# Shaping an antibody against a Fur family regulator

The target is a Fur family transcriptional regulator from Lentilactobacillus, possibly a single domain of it: MPAAIEQATKVLKENNFKITKQRRAMIEFLVGTATHKFVEVTSIDDFMRKTFPNMSHNTIYRNISEFANLGIVERQVQGDRASVKFQCDFQHEHHHHFICSNCGKVIELKDCPLSPEITSQLAGCEVTGHLFQIYGLCPQCVNLMNN

The starting binder is an antibody Fv: VH: EVQLQQSGPELVQPGASVKISCKTSGYSSKGYDIHWVKQSHGKSLEWIGGIWIGLDLVSYKQSFKDKATLTVDKSSSTAYMELNSLTSEDSAVYYCATGDKGYWGQGTLVTVSA VL: DILLTQSPAILSVSPGERVSFSCRASQSVSKNLHWFQQRINGSPRLLIEYASKLASGIPSRFSGSGSGTDFTLTINSVESEDIADYYCQQDKFLHLTFGSGTKLEIK

Here is the predicted structure of the unmutated complex.
Amino acid sequence: MPAAIEQATKVLKENNFKITKQRRAMIEFLVGTATHKFVEVTSIDDFMRKTFPNMSHNTIYRNISEFANLGIVERQVQGDRASVKFQCDFQHEHHHHFICSNCGKVIELKDCPLSPEITSQLAGCEVTGHLFQIYGLCPQCVNLMNN
Amino acid sequence: EVQLQQSGPELVQPGASVKISCKTSGYSSKGYDIHWVKQSHGKSLEWIGGIWIGLDLVSYKQSFKDKATLTVDKSSSTAYMELNSLTSEDSAVYYCATGDKGYWGQGTLVTVSA
Amino acid sequence: DILLTQSPAILSVSPGERVSFSCRASQSVSKNLHWFQQRINGSPRLLIEYASKLASGIPSRFSGSGSGTDFTLTINSVESEDIADYYCQQDKFLHLTFGSGTKLEIK
């Protein structure tokens, strides 16, 4: 918890962002709620406006967008809804996830699905990253449905 | 220095579509949202929508939800607004601006002829 | 849905005079109100951000005040280059709104 907050703060400082009370509160909220699952941007907005009633929606959305661009959070977009998950491993650029469709639980996958057979289809291309996500029900949610 | 360069004037027929570009040069780590604004002749500025680039999230004024489509090409640092099903009411100057509103494009005149 | 009402629609003053522009919001926007200048054939130019903070490169004769619903832009000694339209704009809420503008003329 404190180490994750310090790492996010360091990334902000290195990119010339001031560490305001608002940015720190947002980081603390994300570390506490979005380390193991995606949390909707609207939920972050609600928390920030409850904590800082005079803060504008635009400033909140801009701050979340900055965090995503800096790699402090990962983003996921479905239609007109966006969710973010706090980046707990700043050393890795590629993420492979299983996401529970019922409860939002995230299971990290350690093996990279990008095989030589797939990359051979990209001859002449320079691959700069990828996203791999599996959707389904986690074991807990499967058990709930079987009762 | 941050500069926003918009595409040139458009003269189009009713029912057509137009796509306006807004290229950012000198873009900093703080330009994570781009906003589009309409100004009809002799009238005030009207917000169309904004795009939060880091989130791939777009928000529209309700009256523009079926009229405008906002996109961005991150590799070219270019934002786009497409206006569809044009009518004479869409004739206006259209601006793009950074989220902090410190930088504005030069404007793009769209004229929908009869 | 936030309505910004600017008054008056036109201000006519002599060079060197002090002039004030009014902007009223239909509900509180806190300090999330900004002022823009638009010269003829020009793009909007940011003058004042967050009600009272002078934007970079803007002459010190411009100032802003207010919070909540009532805001004022002031030019303490008008110069001929200040002939323009002036707009207020709020970003407290996700949907931005602009005032109708006030035209500054020199007598």
């Amino acid at each position: 918890m404190p180490a994750a907050i310090e790492q996010a703060t360091k990334v902000l400082k290195e990119n010339n962002f001031k560490i305001t009370k608002q940015r720190r509160a947002m980081i603390e909220f994300l570390v506490g709620t979005a380390t193991h699952k995606f949390v909707e941007v609207t939920s972050i907005d609600d928390f920030m406006r409850k904590t800082f009633p005079n803060m504008s929606h635009n400033t909140i959305y801009r701050n979340i967008s900055e965090f995503a661009n800096l790699g402090i959070v990962e983003r996921q977009v479905q239609g007109d809804r966006a969710s973010v998950k706090f980046q707990c491993d700043f050393q890795h650029e590629h993420h492979h996830h299983f996401i529970c469709s019922n409860c939002g639980k995230v299971i990290e996958l350690k093996d990279c699905p990008l095989s030589p057979e797939i990359t051979s289809q990209l001859a002449g291309c320079e691959v700069t990253g990828h996203l791999f996500q599996i959707y389904g029900l986690c074991p807990q949610c499967v058990n709930l449905m079987n009762n | 220095e941050v500069q926003l360069q918009q595409s040139g004037p458009e003269l189009v027929q009713p029912g057509a579509s137009v796509k306006i570009s807004c290229k950012t040069s000198g873009y900093s780590s703080k330009g994570y949202d781009i906003h589009w604004v309409k100004q009809s002749h002799g009238k005030s500025l009207e917000w169309i929508g904004g795009i939060w680039i880091g989130l791939d999230l777009v928000s529209y004024k309700q009256s523009f939800k079926d009229k405008a489509t906002l996109t961005v090409d991150k590799s070219s640092s270019t934002a786009y607004m497409e206006l569809n099903s044009l009518t004479s009411e869409d004739s206006a100057v259209y601006y793009c601006a950074t989220g902090d509103k410190g930088y504005w494009g030069q404007g793009t005149l769209v004229t929908v002829s009869a | 849905d936030i309505l910004l009402t600017q008054s008056p629609a036109i201000l006519s003053v002599s060079p060197g005079e002090r002039v004030s522009f009014s902007c009223r919001a239909s509900q509180s926007v806190s300090k999330n109100l900004h002022w823009f200048q638009q010269r003829i054939n020009g793009s909007p130019r940011l003058l004042i951000e967050y009600a009272s903070k002078l934007a970079s490169g803007i002459p010190s004769r411009f100032s802003g005040s207010g919070s909540g619903t009532d805001f004022t832009l002031t030019i303490n000694s008008v110069e001929s280059e200040d002939i323009a339209d002036y707009y207020c704009q709020q970003d407290k809420f996700l949907h931005l709104t602009f005032g109708s503008g006030t035209k500054l003329e020199i007598k």

The site centres on a target helix bearing His57, Asn58, Tyr61, Arg62, Ile64, Ser65 and Asn69, with the Pro53 to Ser56 loop and nearby strands alongside. Antibody residues are always marked heavy or light, and numbered sequentially along each chain. All structures and outcomes here come from computation, and none is measured.

## 1. Heavy 55

What does heavy p.Leu55Asp do in CDR-H2? Computed binding goes down sharply. The leucine rests against target Val41, Ile64 and Ser65, whereas the variant cannot be placed reliably. This largely nonpolar patch probably makes a poor home for a charge.

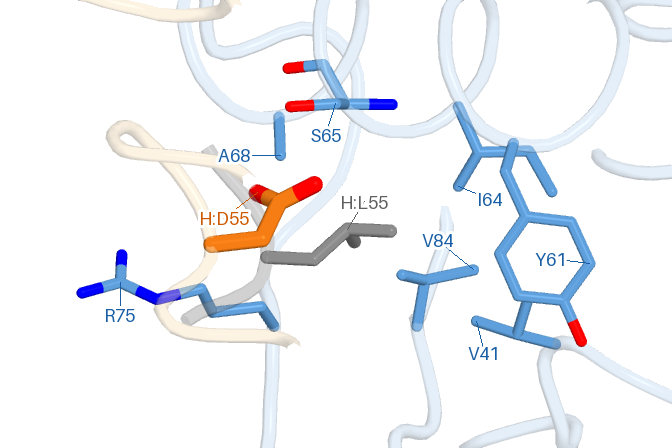
Heavy p.Leu55Asp overlaid on the earlier pose near target Val41, Ile64 and Ser65, with the old side chain gray, the new orange and the target blue. Each close-up shows one of several predicted models, with close polar atoms joined by dashes; only those that persist from model to model count as bonds in the text.

## 2. Heavy 33

Does length matter when heavy p.Asp33Glu keeps the charge in CDR-H1? The change is predicted to impair binding. Aspartate forms a salt bridge with target Arg62. The variant's pose is uncertain, but an extra methylene may misalign that pair.

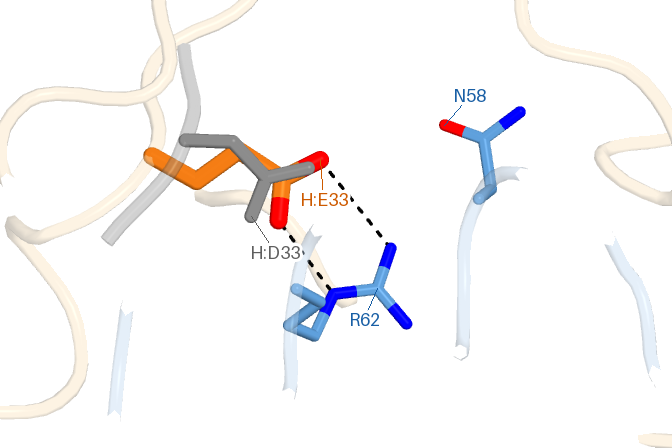
Heavy p.Asp33Glu beside target Asn58 and Arg62.

## 3. Heavy 99 and light 94

How do heavy p.Gly99Glu in CDR-H3 and light p.Leu94His in CDR-L3 fare together? They are expected to reduce affinity greatly. The glycine backbone hydrogen-bonds to target Arg62, and the leucine lies against target His57 and Tyr61. With two changes and no dependable new structure, neither can be singled out.

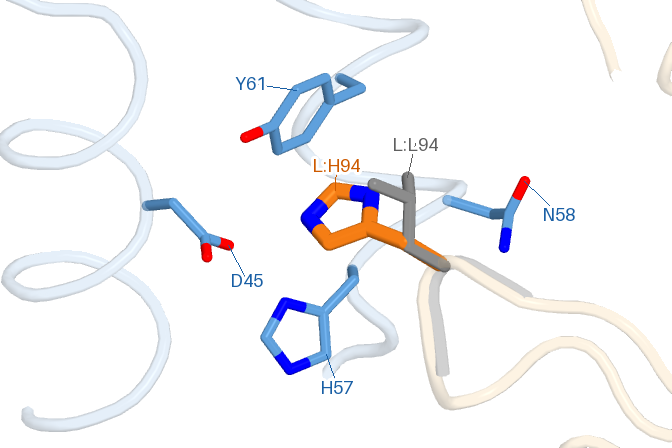
Light p.Leu94His overlaid on the earlier pose near target His57, Asn58 and Tyr61.

## 4. Light 94

What about light p.Leu94Ser on its own? Computed binding goes down. The new contacts are unresolved, but a small, polar serine probably cannot cover the rings of target His57 and Tyr61 as leucine does.

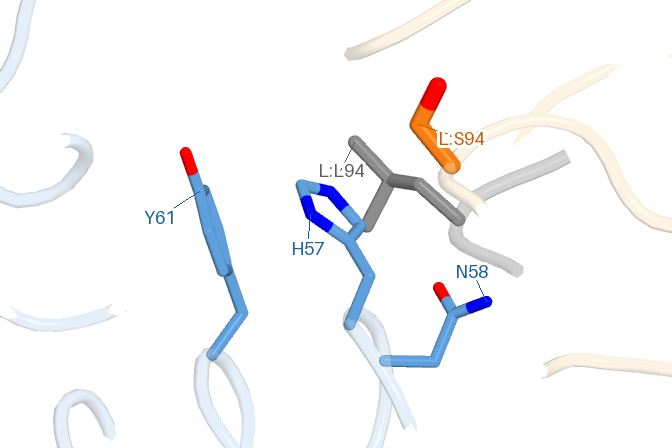
Light p.Leu94Ser beside target His57, Asn58 and Tyr61.

## 5. Light 91

What follows when light p.Asp91Asn removes a charge from CDR-L3? Predicted affinity falls. The aspartate touches target Asn58, and its backbone hydrogen-bonds to target Ser56 and Asn58. Asparagine could in principle do the same, and its placement is uncertain, so the contacts leave this loss unexplained.

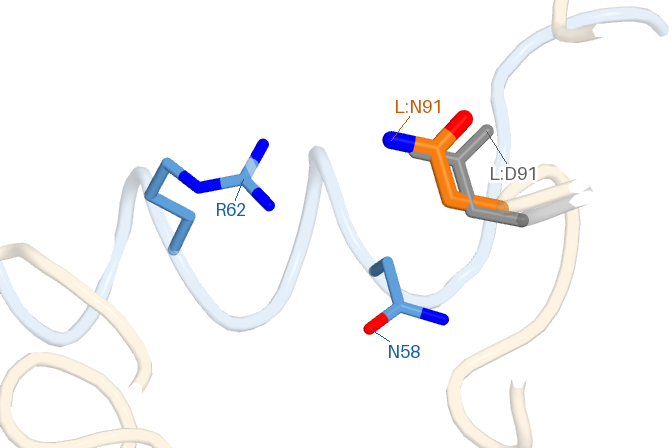
Light p.Asp91Asn overlaid on the earlier pose near target Asn58 and Arg62.

## 6. Heavy 52

How does exchanging aromatic rings in CDR-H2, heavy p.Trp52Tyr, turn out? It is predicted to improve binding, making this variant the best design so far. Tryptophan leans on target Tyr61. Tyrosine keeps that contact, also meets target Arg62, and hydrogen-bonds to target Asn58. A smaller ring with a hydroxyl seems to suit this partly aromatic, partly polar surface.

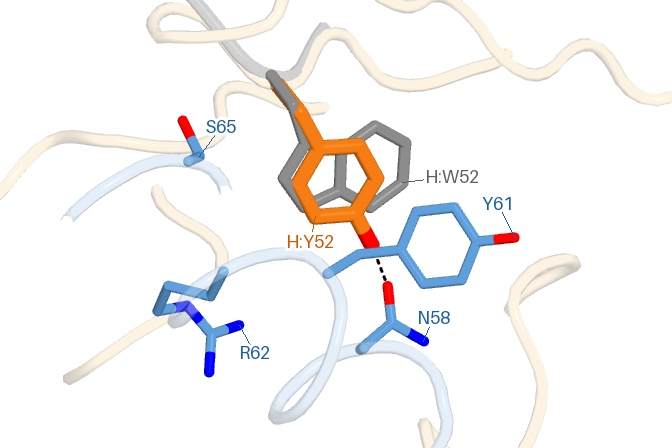
Heavy p.Trp52Tyr among target Asn58, Tyr61, Arg62 and Ser65.

## 7. Light 93 and 94

What happens when light p.Phe93Trp and light p.Leu94Tyr add bulk to CDR-L3? Computed binding drops steeply. Beforehand, the phenylalanine backbone hydrogen-bonds to target Asn58, while the leucine nestles among target His57, Asn58 and Tyr61. No trustworthy pose emerges afterward. Crowding is plausible, from either change or both.

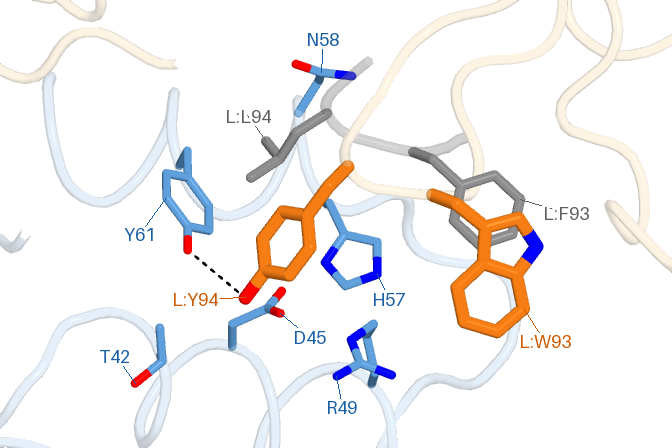
Light p.Phe93Trp and p.Leu94Tyr near target Arg49, His57, Asn58 and Tyr61.

## 8. Light 30 and 92

Where does light p.Ser30Gly in CDR-L1, paired with light p.Lys92Phe in CDR-L3, lead? The pair is expected to enhance affinity, and both changes carry forward.

The serine hydrogen-bonds to target Asn54, whereas glycine makes no lasting contact. The lysine hydrogen-bonds to the backbone of target Pro53, Asn54 and Met55. Phenylalanine trades those bonds for packing against target Arg49 and His57, while retaining contact with target Ser56 and a backbone bond to His57.

Elsewhere, heavy Lys30 gains contact with target Phe17. Target Arg62 loses its packing with heavy Asp33 and its bond to heavy Gly99, and light Asn32 releases target Asn54. The new packing may outweigh these losses, though neither change is tested alone.

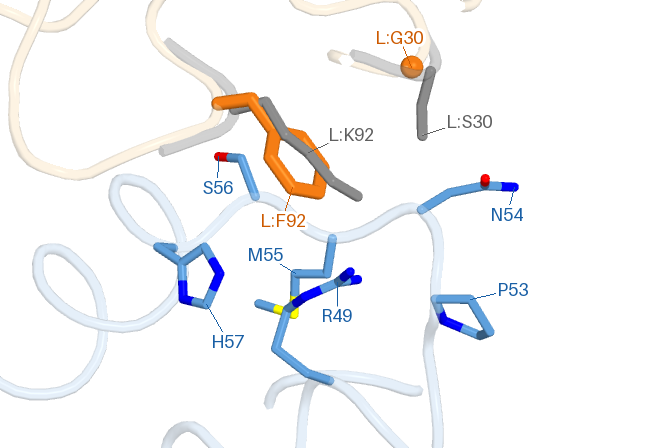
Light p.Ser30Gly and p.Lys92Phe beside target Arg49 and Pro53 through His57.

## 9. Heavy 53

Does heavy p.Ile53Thr in CDR-H2 make a difference? Computed binding goes up, and threonine joins the best design so far. Isoleucine only grazes target Ser65, and threonine brushes target Ser65 and Asn69. A smaller, polar residue may suit these neighbours, but such faint contacts explain little.

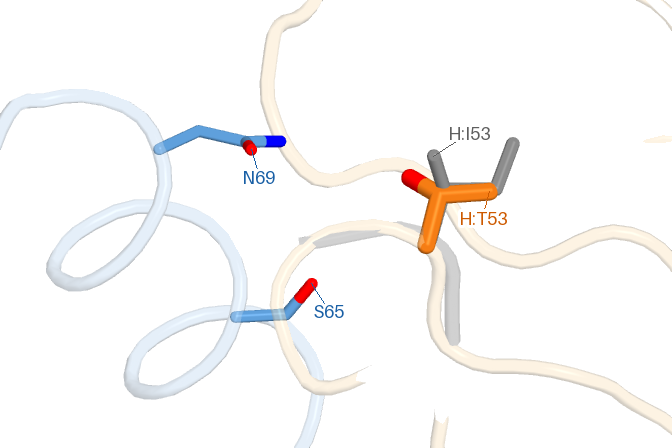
Heavy p.Ile53Thr beside target Ser65 and Asn69.

## 10. Heavy 32 and 55

What comes of combining heavy p.Tyr32Asp in CDR-H1 with heavy p.Leu55Ile? The variant is predicted to impair binding severely. Tyrosine merely skims target Ser65, while aspartate hydrogen-bonds to target Ser65 and Asn69. Isoleucine, like leucine, sits against target Ile64 and Ser65. These contacts do not account for the loss, and they show that added hydrogen bonds guarantee no gain.

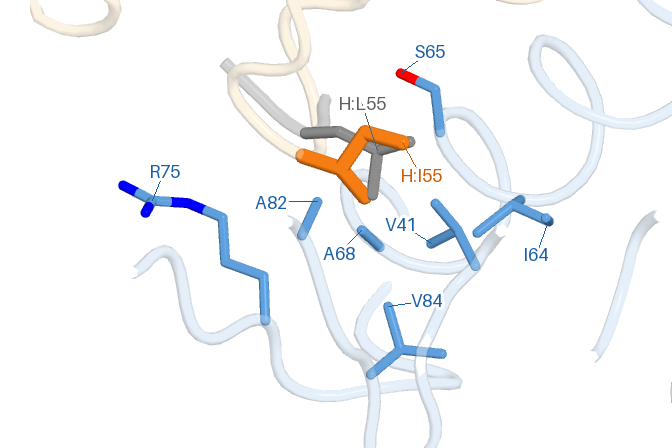
Heavy p.Leu55Ile near target Val41, Ile64, Ser65 and Ala82.

## 11. Heavy 55

And heavy p.Leu55Ile alone? Computed binding goes down. Contact with target Ile64 and Ser65 persists, and the heavy Lys30 backbone gains a hydrogen bond to target Asn69. The cause is not evident, though isoleucine's branch near the backbone may fit less well. The steeper fall in the previous variant suggests that heavy Asp32 adds a cost there.

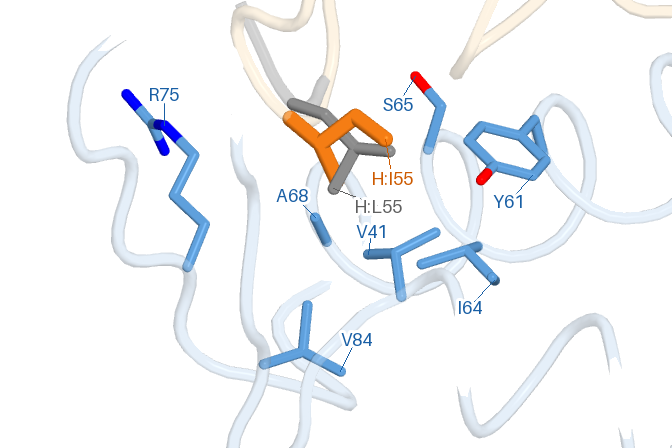
Heavy p.Leu55Ile near target Val41, Tyr61, Ile64 and Ser65.

## 12. Light 91

How does CDR-L3 respond to a longer acid, light p.Asp91Glu? Expected affinity falls a long way. The aspartate backbone hydrogen-bonds to target Asn58, and the variant finds no convincing orientation. Since asparagine also does worse, both length and charge may matter here, perhaps in positioning the loop.

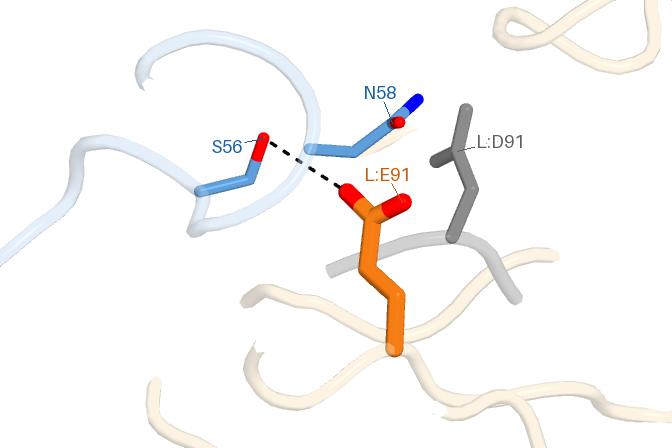
Light p.Asp91Glu beside target Ser56 and Asn58.

## 13. Heavy 55 and 100

What if heavy p.Leu55Ile comes with heavy p.Asp100Glu in CDR-H3? The combination is expected to reduce affinity. Isoleucine keeps leucine's contact with target Ile64 but loses Ser65. Glutamate, like aspartate, lies against target Arg62, but it also approaches the negatively charged target Glu66. Repulsion is possible, yet the isoleucine does worse even alone, so glutamate's share is unclear.

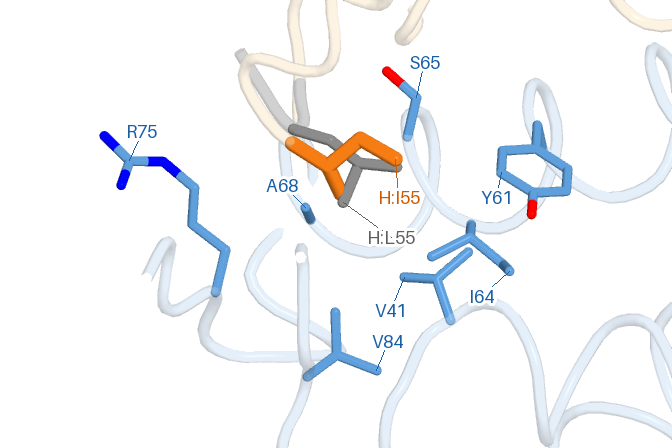
Heavy p.Leu55Ile among target Val41, Tyr61, Ile64 and Ser65.

## 14. Light 94

What does a nonpolar ring do, as in light p.Leu94Phe? Computed binding goes down heavily. Phenylalanine retains leucine's contacts with target His57 and Tyr61 but loses Asn58. Light Asn32 also loses its hydrogen bond to target Ser56, and light Phe93 its packing against target His57. The larger side chain appears to unsettle the surrounding interface.

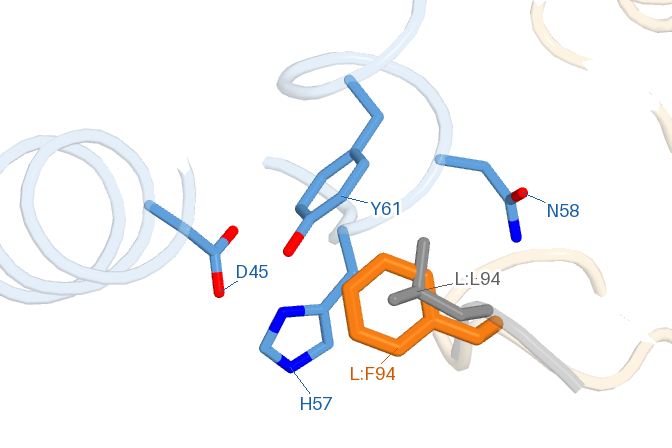
Light p.Leu94Phe beside target Asp45, His57, Asn58 and Tyr61.

## The resulting design

The overall best is variant 9, carrying heavy p.Trp52Tyr and p.Ile53Thr with light p.Ser30Gly and p.Lys92Phe. Its predicted binding is far better than the starting design's, with moderate confidence in the modelled interface.

Its sequence is: VH: EVQLQQSGPELVQPGASVKISCKTSGYSSKGYDIHWVKQSHGKSLEWIGGIYTGLDLVSYKQSFKDKATLTVDKSSSTAYMELNSLTSEDSAVYYCATGDKGYWGQGTLVTVSA VL: DILLTQSPAILSVSPGERVSFSCRASQSVGKNLHWFQQRINGSPRLLIEYASKLASGIPSRFSGSGSGTDFTLTINSVESEDIADYYCQQDFFLHLTFGSGTKLEIK

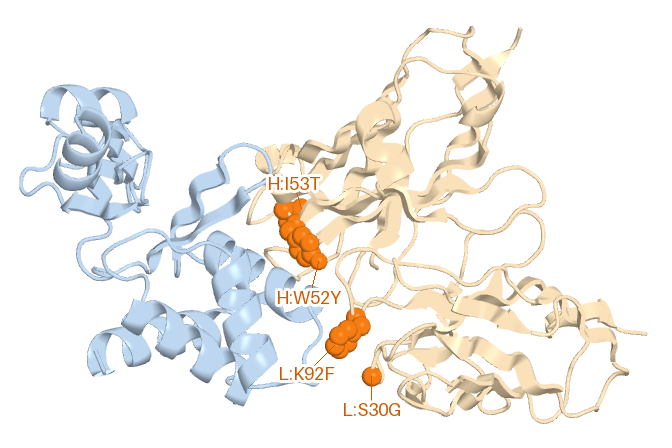
The final complex, with the target pale blue, the binder pale orange and side chains that differ from the start as orange spheres.

## What does this target want?

The predictions favor closely fitted packing along the target helix. Leucine is preferred at heavy 55, against target Ile64 and Ser65, and at light 94, against target His57, Asn58 and Tyr61. Tyrosine at heavy 52 supplies both a ring for target Tyr61 and a hydrogen bond for target Asn58.

They also favor short acids: aspartate at heavy 33 to pair with target Arg62, and at light 91, where the CDR-L3 backbone meets target Asn58. Small, polar threonine suits heavy 53, while phenylalanine at light 92 and glycine at light 30 are supported as a pair.

The predictions argue against lengthening those acids, putting aspartate or isoleucine at heavy 55, placing serine or an aromatic ring at light 94 and, less certainly, introducing aspartate at heavy 32.